Engineer: A lone phenylalanine sits in a largely polar, acidic site on our target, a single-strand binding protein family member from Bacillota. The binder is a nanobody.

The target sequence: MEGMNNVVELCGSIADKPRFSHMGGSESYFSFPLDIERLSGFVDTVNIIVRQEMLEKLEIEDSQHIAVTGELRSFNNKRGDGSRLVISVFAKELYFTDDEDKNLVRLTGAICKKPNLRKTPMGRQICDIMLAVNRRYGRSDYLPCIAWGRLAEGAAELAVGDTISLEGRIQSRKYIKNENGAATERTAFEVSIVTLLP

The starting nanobody: EVQLVESGGGLVQTGDSLRLSCAASGSTFNIAVMAWFRQAPGKQRELVARVVNDDTARYADFAKVRFTISRDTAKQTVYLQMSSLRPEDTAVYYCAVRKRGKMYWGQGTQVTVSS

The two are predicted to dock like this:
């Protein structure tokens, strides 16, 4: 059952060449953006983290179409600006494919903040959920999730400490951050919930 | 099923600007990504820039400062504004679109930057 609480399955197109990201132990990790098309034609761009060994086996180039399986991870980005939570997919497998674009996340975790039920300016109900998903050795990922409409009403009834399972997709949104009088465009990531599971 | 026609290439001098355009026709609904690539003689084709439906753009490192990509969704046309051109920008520039995972390519337009 290990690894069943955090499953990501993506299919999309590489939007830029991989670049060095960080070291983890003795391993080098690279990151690249993956464009994932919605049926509407809109694109979510998701950050993929991958071990150098996996990249070398595949010889990844810009604009190639790939499938990725892995885990959704979060980490605090406190360097330089105050952006708090960065969401990335840690790849466990990737390969070239002709398959249609796919964006599937399955998570099981604990509600770690009181759900925040609110309305958009257009009057649609949404509920913000912060989900703590455990990793090995006592570490957790804190993953922002959004529920819409009737799901938002159900999500708002959840309590801190409740364990839930969900399916959804990773979505990105742009926002503007002001730093010392300079406006900078940033991208935030969240899980858009499709199904809450008992 | 998507046809792409580039225009705007030509011979220019170092320091000049040039605007490329590419019109898409055929089955153009749900085009998610429009892009420009280039290929210099003896080199592999490389991404210059791409833009998605919400006008979010990404650029190759060499293009970030000097080039601007934009699209007109109503006309299904993508543009590349190139400024401060250098001899190393000499290449065939290709328009490309990605639709439902497939790439469609134009025939290319030559850009030549003289010293």
């Amino acid at each position: 059952m290990e690894g069943m609480n955090n499953v990501v399955e993506l299919c999309g197109s590489i939007a830029d060449k991989p670049r060095f990201s960080h070291m983890g132990g003795s391993e080098s990790y690279f990151s690249f953006p993956l464009d994932i098309e919605r049926l509407s034609g809109f694109v979510d761009t998701v950050n993929i983290i991958v071990r150098q060994e996996m990249l070398e086996k595949l010889e990844i180039e810009d604009s190639q179409h790939i499938a990725v399986t892995g885990e959704l991870r979060s980490f605090n980005n406190k360097r330089g600006d105050g952006s708090r939570l960065v969401i990335s997919v840690f790849a466990k497998e990737l390969y070239f494919t002709d398959d249609e674009d796919k964006n599937l996340v399955r998570l099981t975790g604990a509600i770690c903040k009181k759900p925040n039920l609110r309305k958009t300016p257009m009057g649609r109900q949404i509920c913000d959920i912060m989900l703590a998903v455990n990793r090995r050795y006592g570490r957790s990922d804190y993953l922002p999730c959004i529920a819409w409409g009737r799901l938002a009403e159900g999500a708002a009834e959840l309590a801190v400490g409740d364990t839930i399972s969900l399916e959804g997709r990773i979505q990105s949104r742009k926002y503007i951050k002001n730093e010392n009088g300079a406006a900078t465009e940033r991208t935030a990531f969240e899980v858009s919930i499709v199904t809450l599971l008992p | 099923e998507v046809q792409l026609v580039e225009s705007g290439g030509g011979l220019v001098q170092t320091g000049d600007s040039l605007r490329l355009s590419c019109a898409a026709s055929g089955s153009t609904f749900n085009i998610a990504v429009m892009a420009w690539f280039r290929q210099a003689p003896g080199k592999q084709r490389e991404l210059v820039a791409r833009v998605v439906n919400d006008d979010t753009a990404r650029y190759a490192d060499f293009a970030k400062v000097r080039f601007t990509i934009s699209r007109d969704t109503a006309k299904q046309t993508v543009y590349l504004q190139m400024s401060s051109l250098r001899p190393e920008d000499t290449a065939v520039y290709y328009c490309a679109v990605r639709k439902r995972g497939k790439m469609y390519w134009g025939q290319g337009t030559q850009v030549t930057v003289s010293s």

Analyst: All structures here are models, and the binding effects are computed from them rather than measured. Numbering is sequential along each chain, with no antibody scheme.

Engineer: The first design makes two swaps in the binder's CDR3 loop, Arg98→Ser and Gly101→Ser. The start has no reliable pose, so the old contacts are unknown. Does the pair improve binding, or is it a liability?

Analyst: It improves predicted binding, and this design becomes the incumbent. Ser98 and the backbone of Ser101 hydrogen-bond to target Glu37, and Ser101 also bonds to the backbone and side chain of target Asp101. Small hydroxyl groups probably suit this acidic patch, though neither swap can be credited alone.

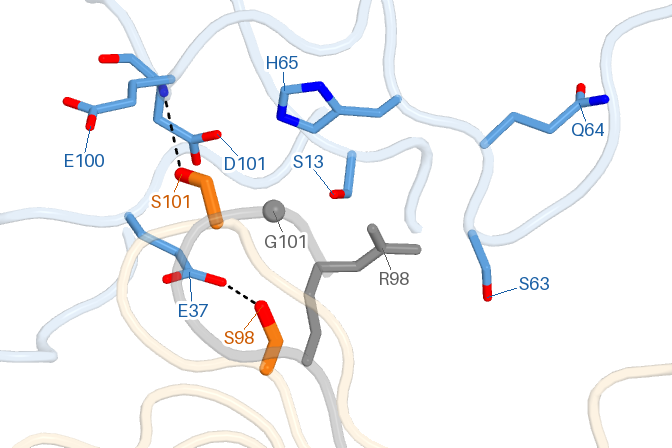
Arg98→Ser and Gly101→Ser near target Glu37 and Asp101, with old side chains gray, new ones orange and target residues blue. In every panel, a dashed line is a polar contact in that particular model; the discussion ignores those that don't recur across predictions.

Engineer: Would Ser98→Asn, replacing the serine bonded to target Glu37, hurt the binder's grip?

Analyst: Yes, predicted binding weakens sharply. No dependable pose emerges, perhaps because the larger amide cannot fit where the hydroxyl does.

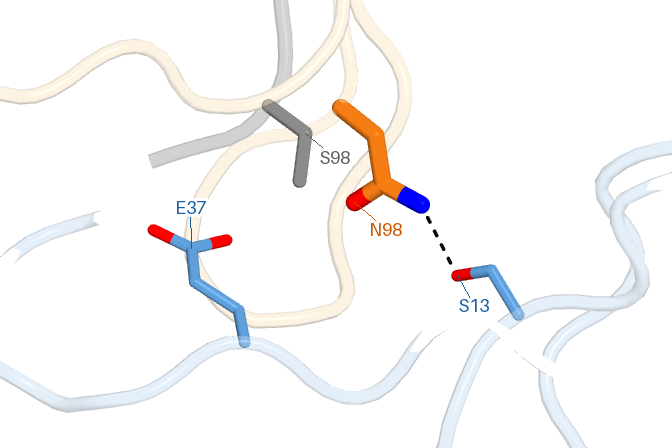
Ser98→Asn beside target Ser13 and Glu37.

Engineer: In CDR2, Val52 rests against target Val43. Is Val52→Asn bad news for binding?

Analyst: Neither good nor bad in the prediction, so the incumbent stays. Asparagine still touches Val43, suggesting that this contact tolerates some polarity. Elsewhere, binder Asp61 loses its salt bridge to target Arg19.

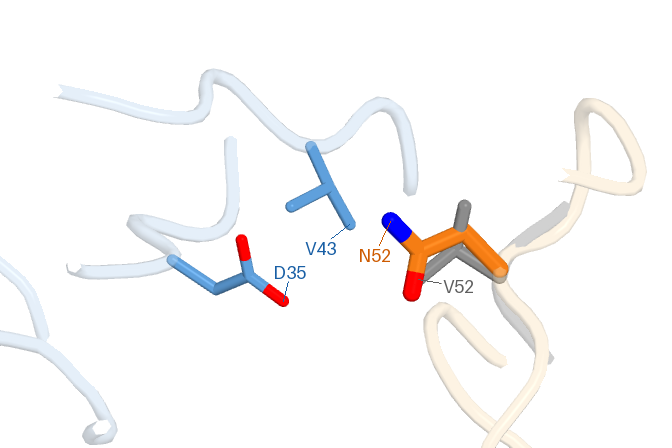
Val52→Asn with target Asp35 and Val43.

Engineer: Binder Ser101 links target Glu37 and Asp101. Which direction does affinity move with Ser101→Thr?

Analyst: Downward, as computed, and the binder's placement becomes uncertain. Threonine keeps the hydroxyl, so its added methyl may crowd the site or bend the loop.

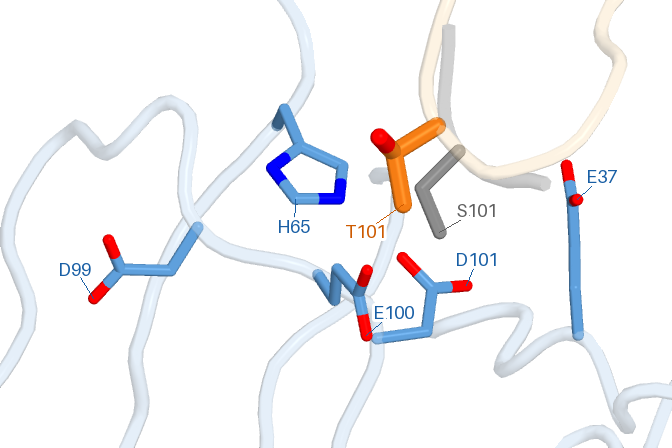
Ser101→Thr near target Glu37, His65 and Asp101.

Engineer: Arg100 in CDR3 bonds to target Glu37 through its backbone. Does Arg100→Lys help, or is it a liability?

Analyst: It's a predicted liability, with no trustworthy pose. Lysine retains both the charge and the backbone, so the contacts don't explain this.

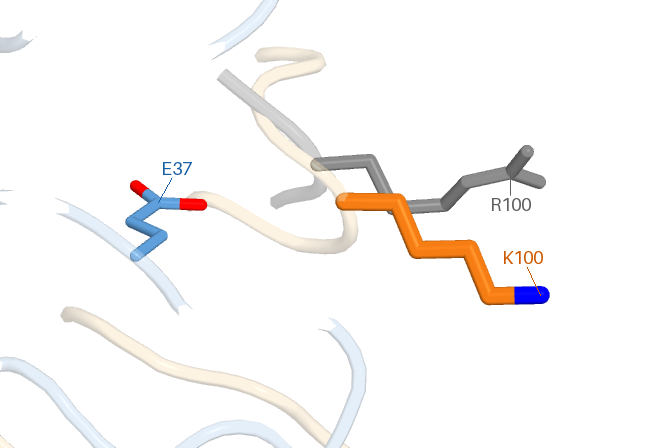
Arg100→Lys beside target Glu37.

Engineer: Arg58 in CDR2 lies against target Ala15 and Pro33. Would Arg58→Asn loosen the grip?

Analyst: Yes, the modelled grip is far weaker, and the binder finds no clear seat. Asparagine is probably too short to cover that nonpolar surface as arginine's long stem does.

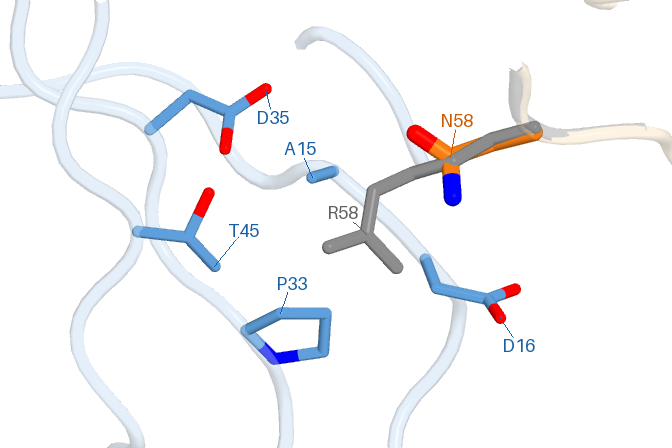
Arg58→Asn laid onto the earlier pose, near target Ala15, Asp16 and Pro33.

Engineer: Arg50, also in CDR2, bonds to the backbone of target Ile14 and touches Ala15. Is Arg50→Val bad news?

Analyst: Yes, very bad news for predicted binding. The pose is unresolved, plausibly because valine has neither the reach nor a side-chain hydrogen-bond donor.

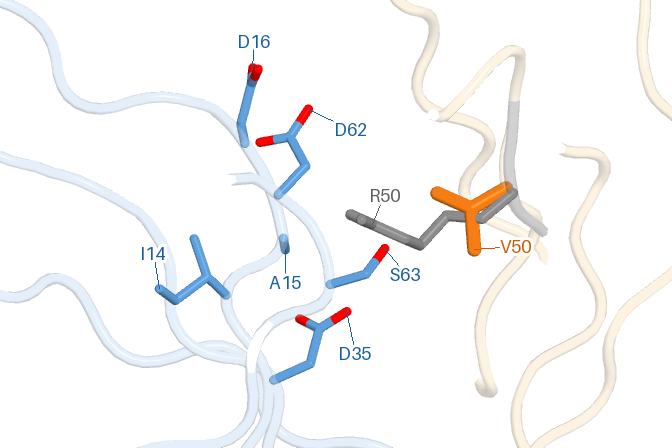
Arg50→Val laid onto the earlier pose, near target Ile14, Ala15 and Asp35.

Engineer: Where does affinity go with Arg50→Met, facing that same target Ile14 and Ala15?

Analyst: Steeply downward in the prediction, again without a reliable pose. Methionine is long and flexible, which suggests that length cannot replace arginine's charged, hydrogen-bonding tip.

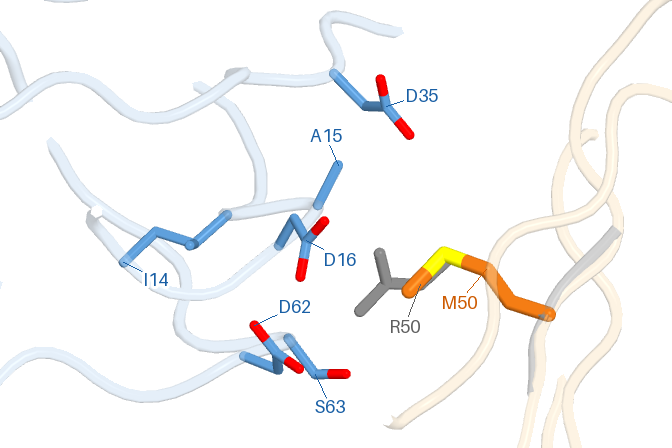
Arg50→Met laid onto the earlier pose, near target Ile14, Ala15 and Asp35.

Engineer: Asn53 in CDR2 bonds to the backbone of target Gly41 and touches Phe42. Is Asn53→His an improvement or a liability?

Analyst: A large predicted improvement, giving a new incumbent. Histidine lies against target Phe42 and Val43 and bonds to the Val43 backbone. Its ring likely covers this hydrophobic patch better while still offering a polar partner to the strand. Binder Ser101 also gains contact with target Glu100.

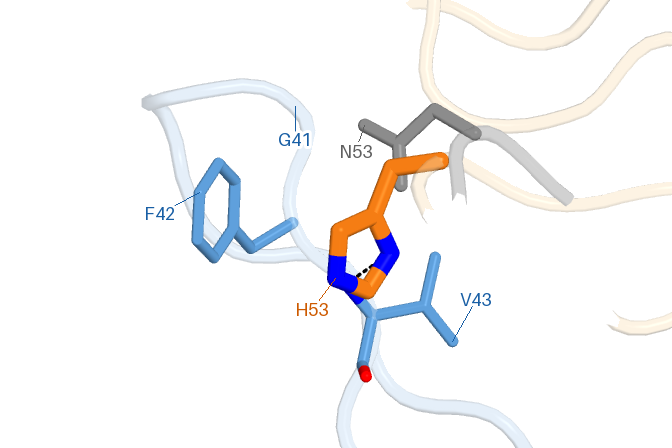
Asn53→His with target Gly41, Phe42 and Val43.

Engineer: Binder Ser101 now contacts target Glu37, Glu100 and Asp101. Would Ser101→Arg hurt the grip?

Analyst: Yes, predicted binding falls a long way. Arginine keeps the backbone bond to Glu37, bonds to target His65 and the Asp98 backbone, and forms a salt bridge with Asp101. Those contacts look attractive but apparently cannot replace serine's close fit against Glu100 and Asp101.

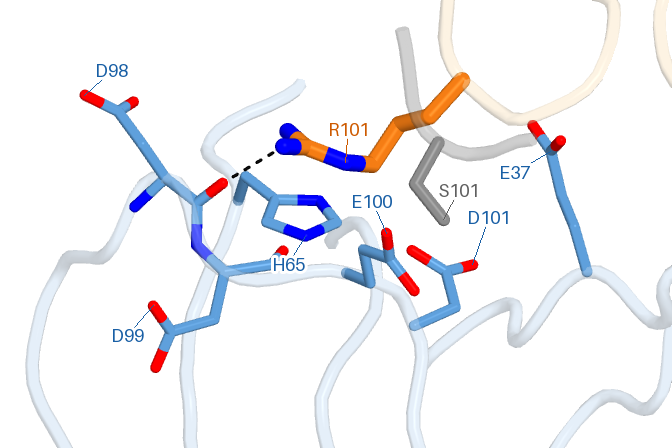
Ser101→Arg among target Glu37, His65, Asp98 and Asp101.

Engineer: In CDR1, Asn30 bonds to the backbone of target Leu39. Is Asn30→Thr bad news?

Analyst: Yes, binding is expected to weaken. Threonine touches target Gly41 but loses that bond. Binder Ser101 also loses bonds involving backbone atoms to target Glu37 and Asp101. These losses seem to outweigh gains elsewhere, including a salt bridge from binder Arg100 to target Glu100.

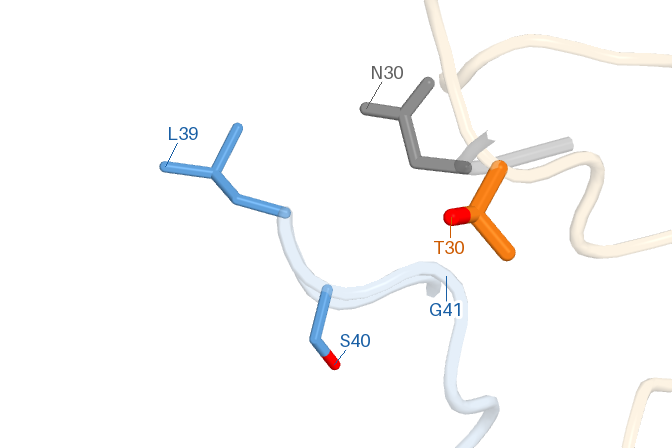
Asn30→Thr beside target Leu39, Ser40 and Gly41.

Engineer: Thr56 in CDR2 hydrogen-bonds to target Lys174. Which way does affinity move with Thr56→Glu?

Analyst: Far downward, as modelled, with no convincing pose. An acid near lysine sounds favorable, but glutamate may be too long, or be repelled by the binder's nearby Asp54.

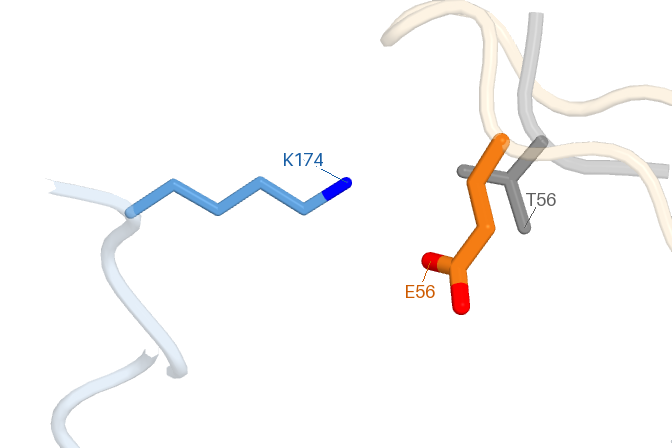
Thr56→Glu beside target Lys174.

Engineer: In this incumbent, binder Arg50 forms a salt bridge with target Asp35. Does Arg50→Asn improve binding, or is it a liability?

Analyst: It's a severe predicted liability, leaving the pose in doubt. A short, neutral amide presumably cannot stand in for that charge pair.

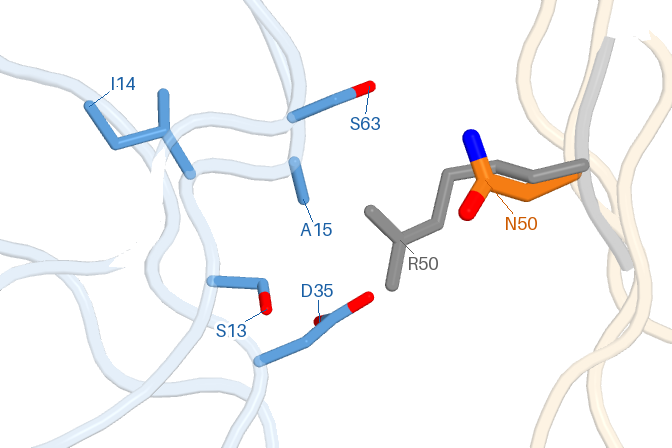
Arg50→Asn laid onto the earlier pose, near target Ser13, Asp35 and Ser63.

Engineer: Binder Ser98 still bonds to target Glu37. Would Ser98→Asp weaken the hold?

Analyst: Yes, greatly, by the prediction. The binder cannot be placed with confidence. Repulsion from Glu37 is plausible, but neutral asparagine also fares badly, so size may matter too.

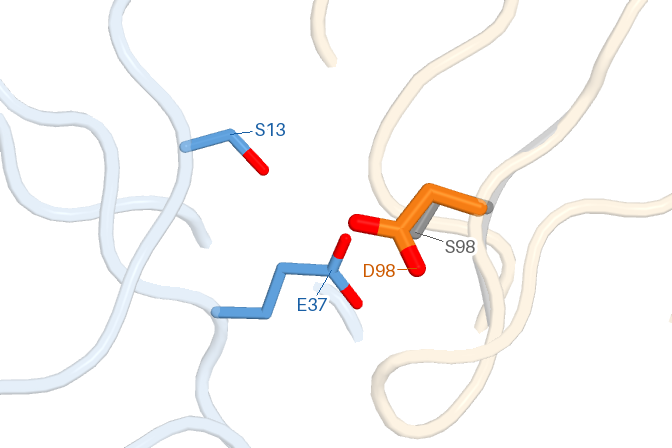
Ser98→Asp laid onto the earlier pose, near target Ser13 and Glu37.

Engineer: Val33 in CDR1 only grazes target Glu37 and Val43. Is Val33→Ile bad news?

Analyst: No, it's good news for predicted binding, and this becomes the incumbent. Isoleucine presses against Glu37, its extra carbon probably filling a gap. Binder Arg50 gains bonds to target Ser13 and Ser63 and contact with Ala15, while binder Ser101 loses its packing against target Asp101.

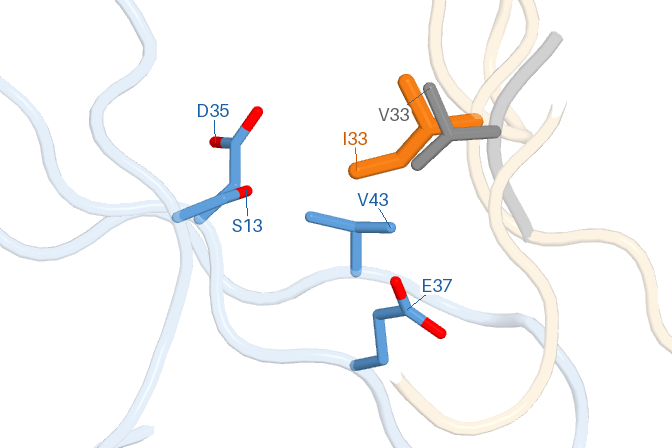
Val33→Ile with target Glu37 and Val43.

Engineer: Binder Arg50 now engages target Ser13, Ile14, Ala15, Asp35 and Ser63, while binder Thr56 touches and bonds to target Lys174. Where does affinity move with Arg50→Ile and Thr56→Ile together?

Analyst: Sharply downward in the prediction, with no settled pose. Isoleucine can make none of those side-chain polar bonds. Losing Arg50 could suffice, given its other replacements, so the effect of Thr56→Ile is unknown.

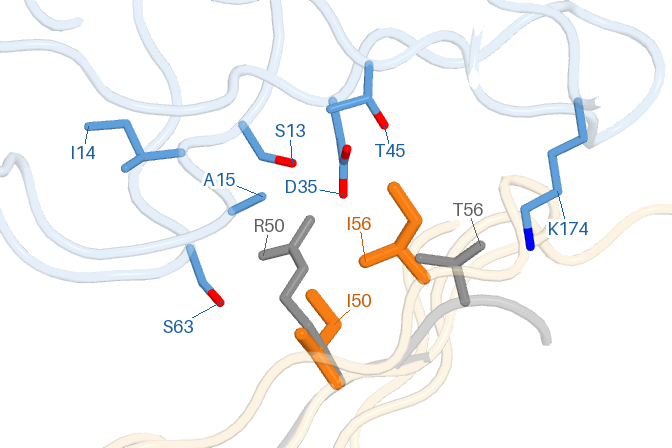
Arg50→Ile and Thr56→Ile laid onto the earlier pose, near target Asp35, Ser63 and Lys174.

Engineer: Which design comes out best overall?

Analyst: The one carrying Val33→Ile, Asn53→His, Arg98→Ser and Gly101→Ser. It has a confidently modelled interface and is predicted to bind far better than the start.

Its sequence: EVQLVESGGGLVQTGDSLRLSCAASGSTFNIAIMAWFRQAPGKQRELVARVVHDDTARYADFAKVRFTISRDTAKQTVYLQMSSLRPEDTAVYYCAVSKRSKMYWGQGTQVTVSS

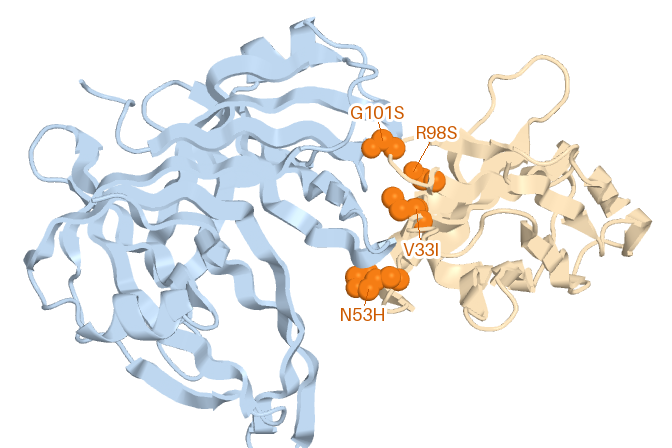
The final complex, with the target pale blue, the binder pale orange and side chains that differ from the start as orange spheres.

Engineer: What does this target want from a binder?

Analyst: The predictions favor a close fit around target Glu37 and Asp101, with small serines at binder positions 98 and 101, isoleucine at 33, and arginine over lysine at 100. In CDR2, they favor Arg50 for its polar network around target Asp35, and Arg58 for lying across target Ala15 and Pro33 while pairing with Asp16. Binder His53 supplies a hydrogen-bonding ring at target Phe42 and Val43, and binder Asn30 and Thr56 supply neutral polar partners for target Leu39 and Lys174. Binder position 52 accepts either valine or asparagine.

The predictions argue against replacing either of those CDR2 arginines, enlarging either serine, or adding a charge merely because the opposite charge lies nearby.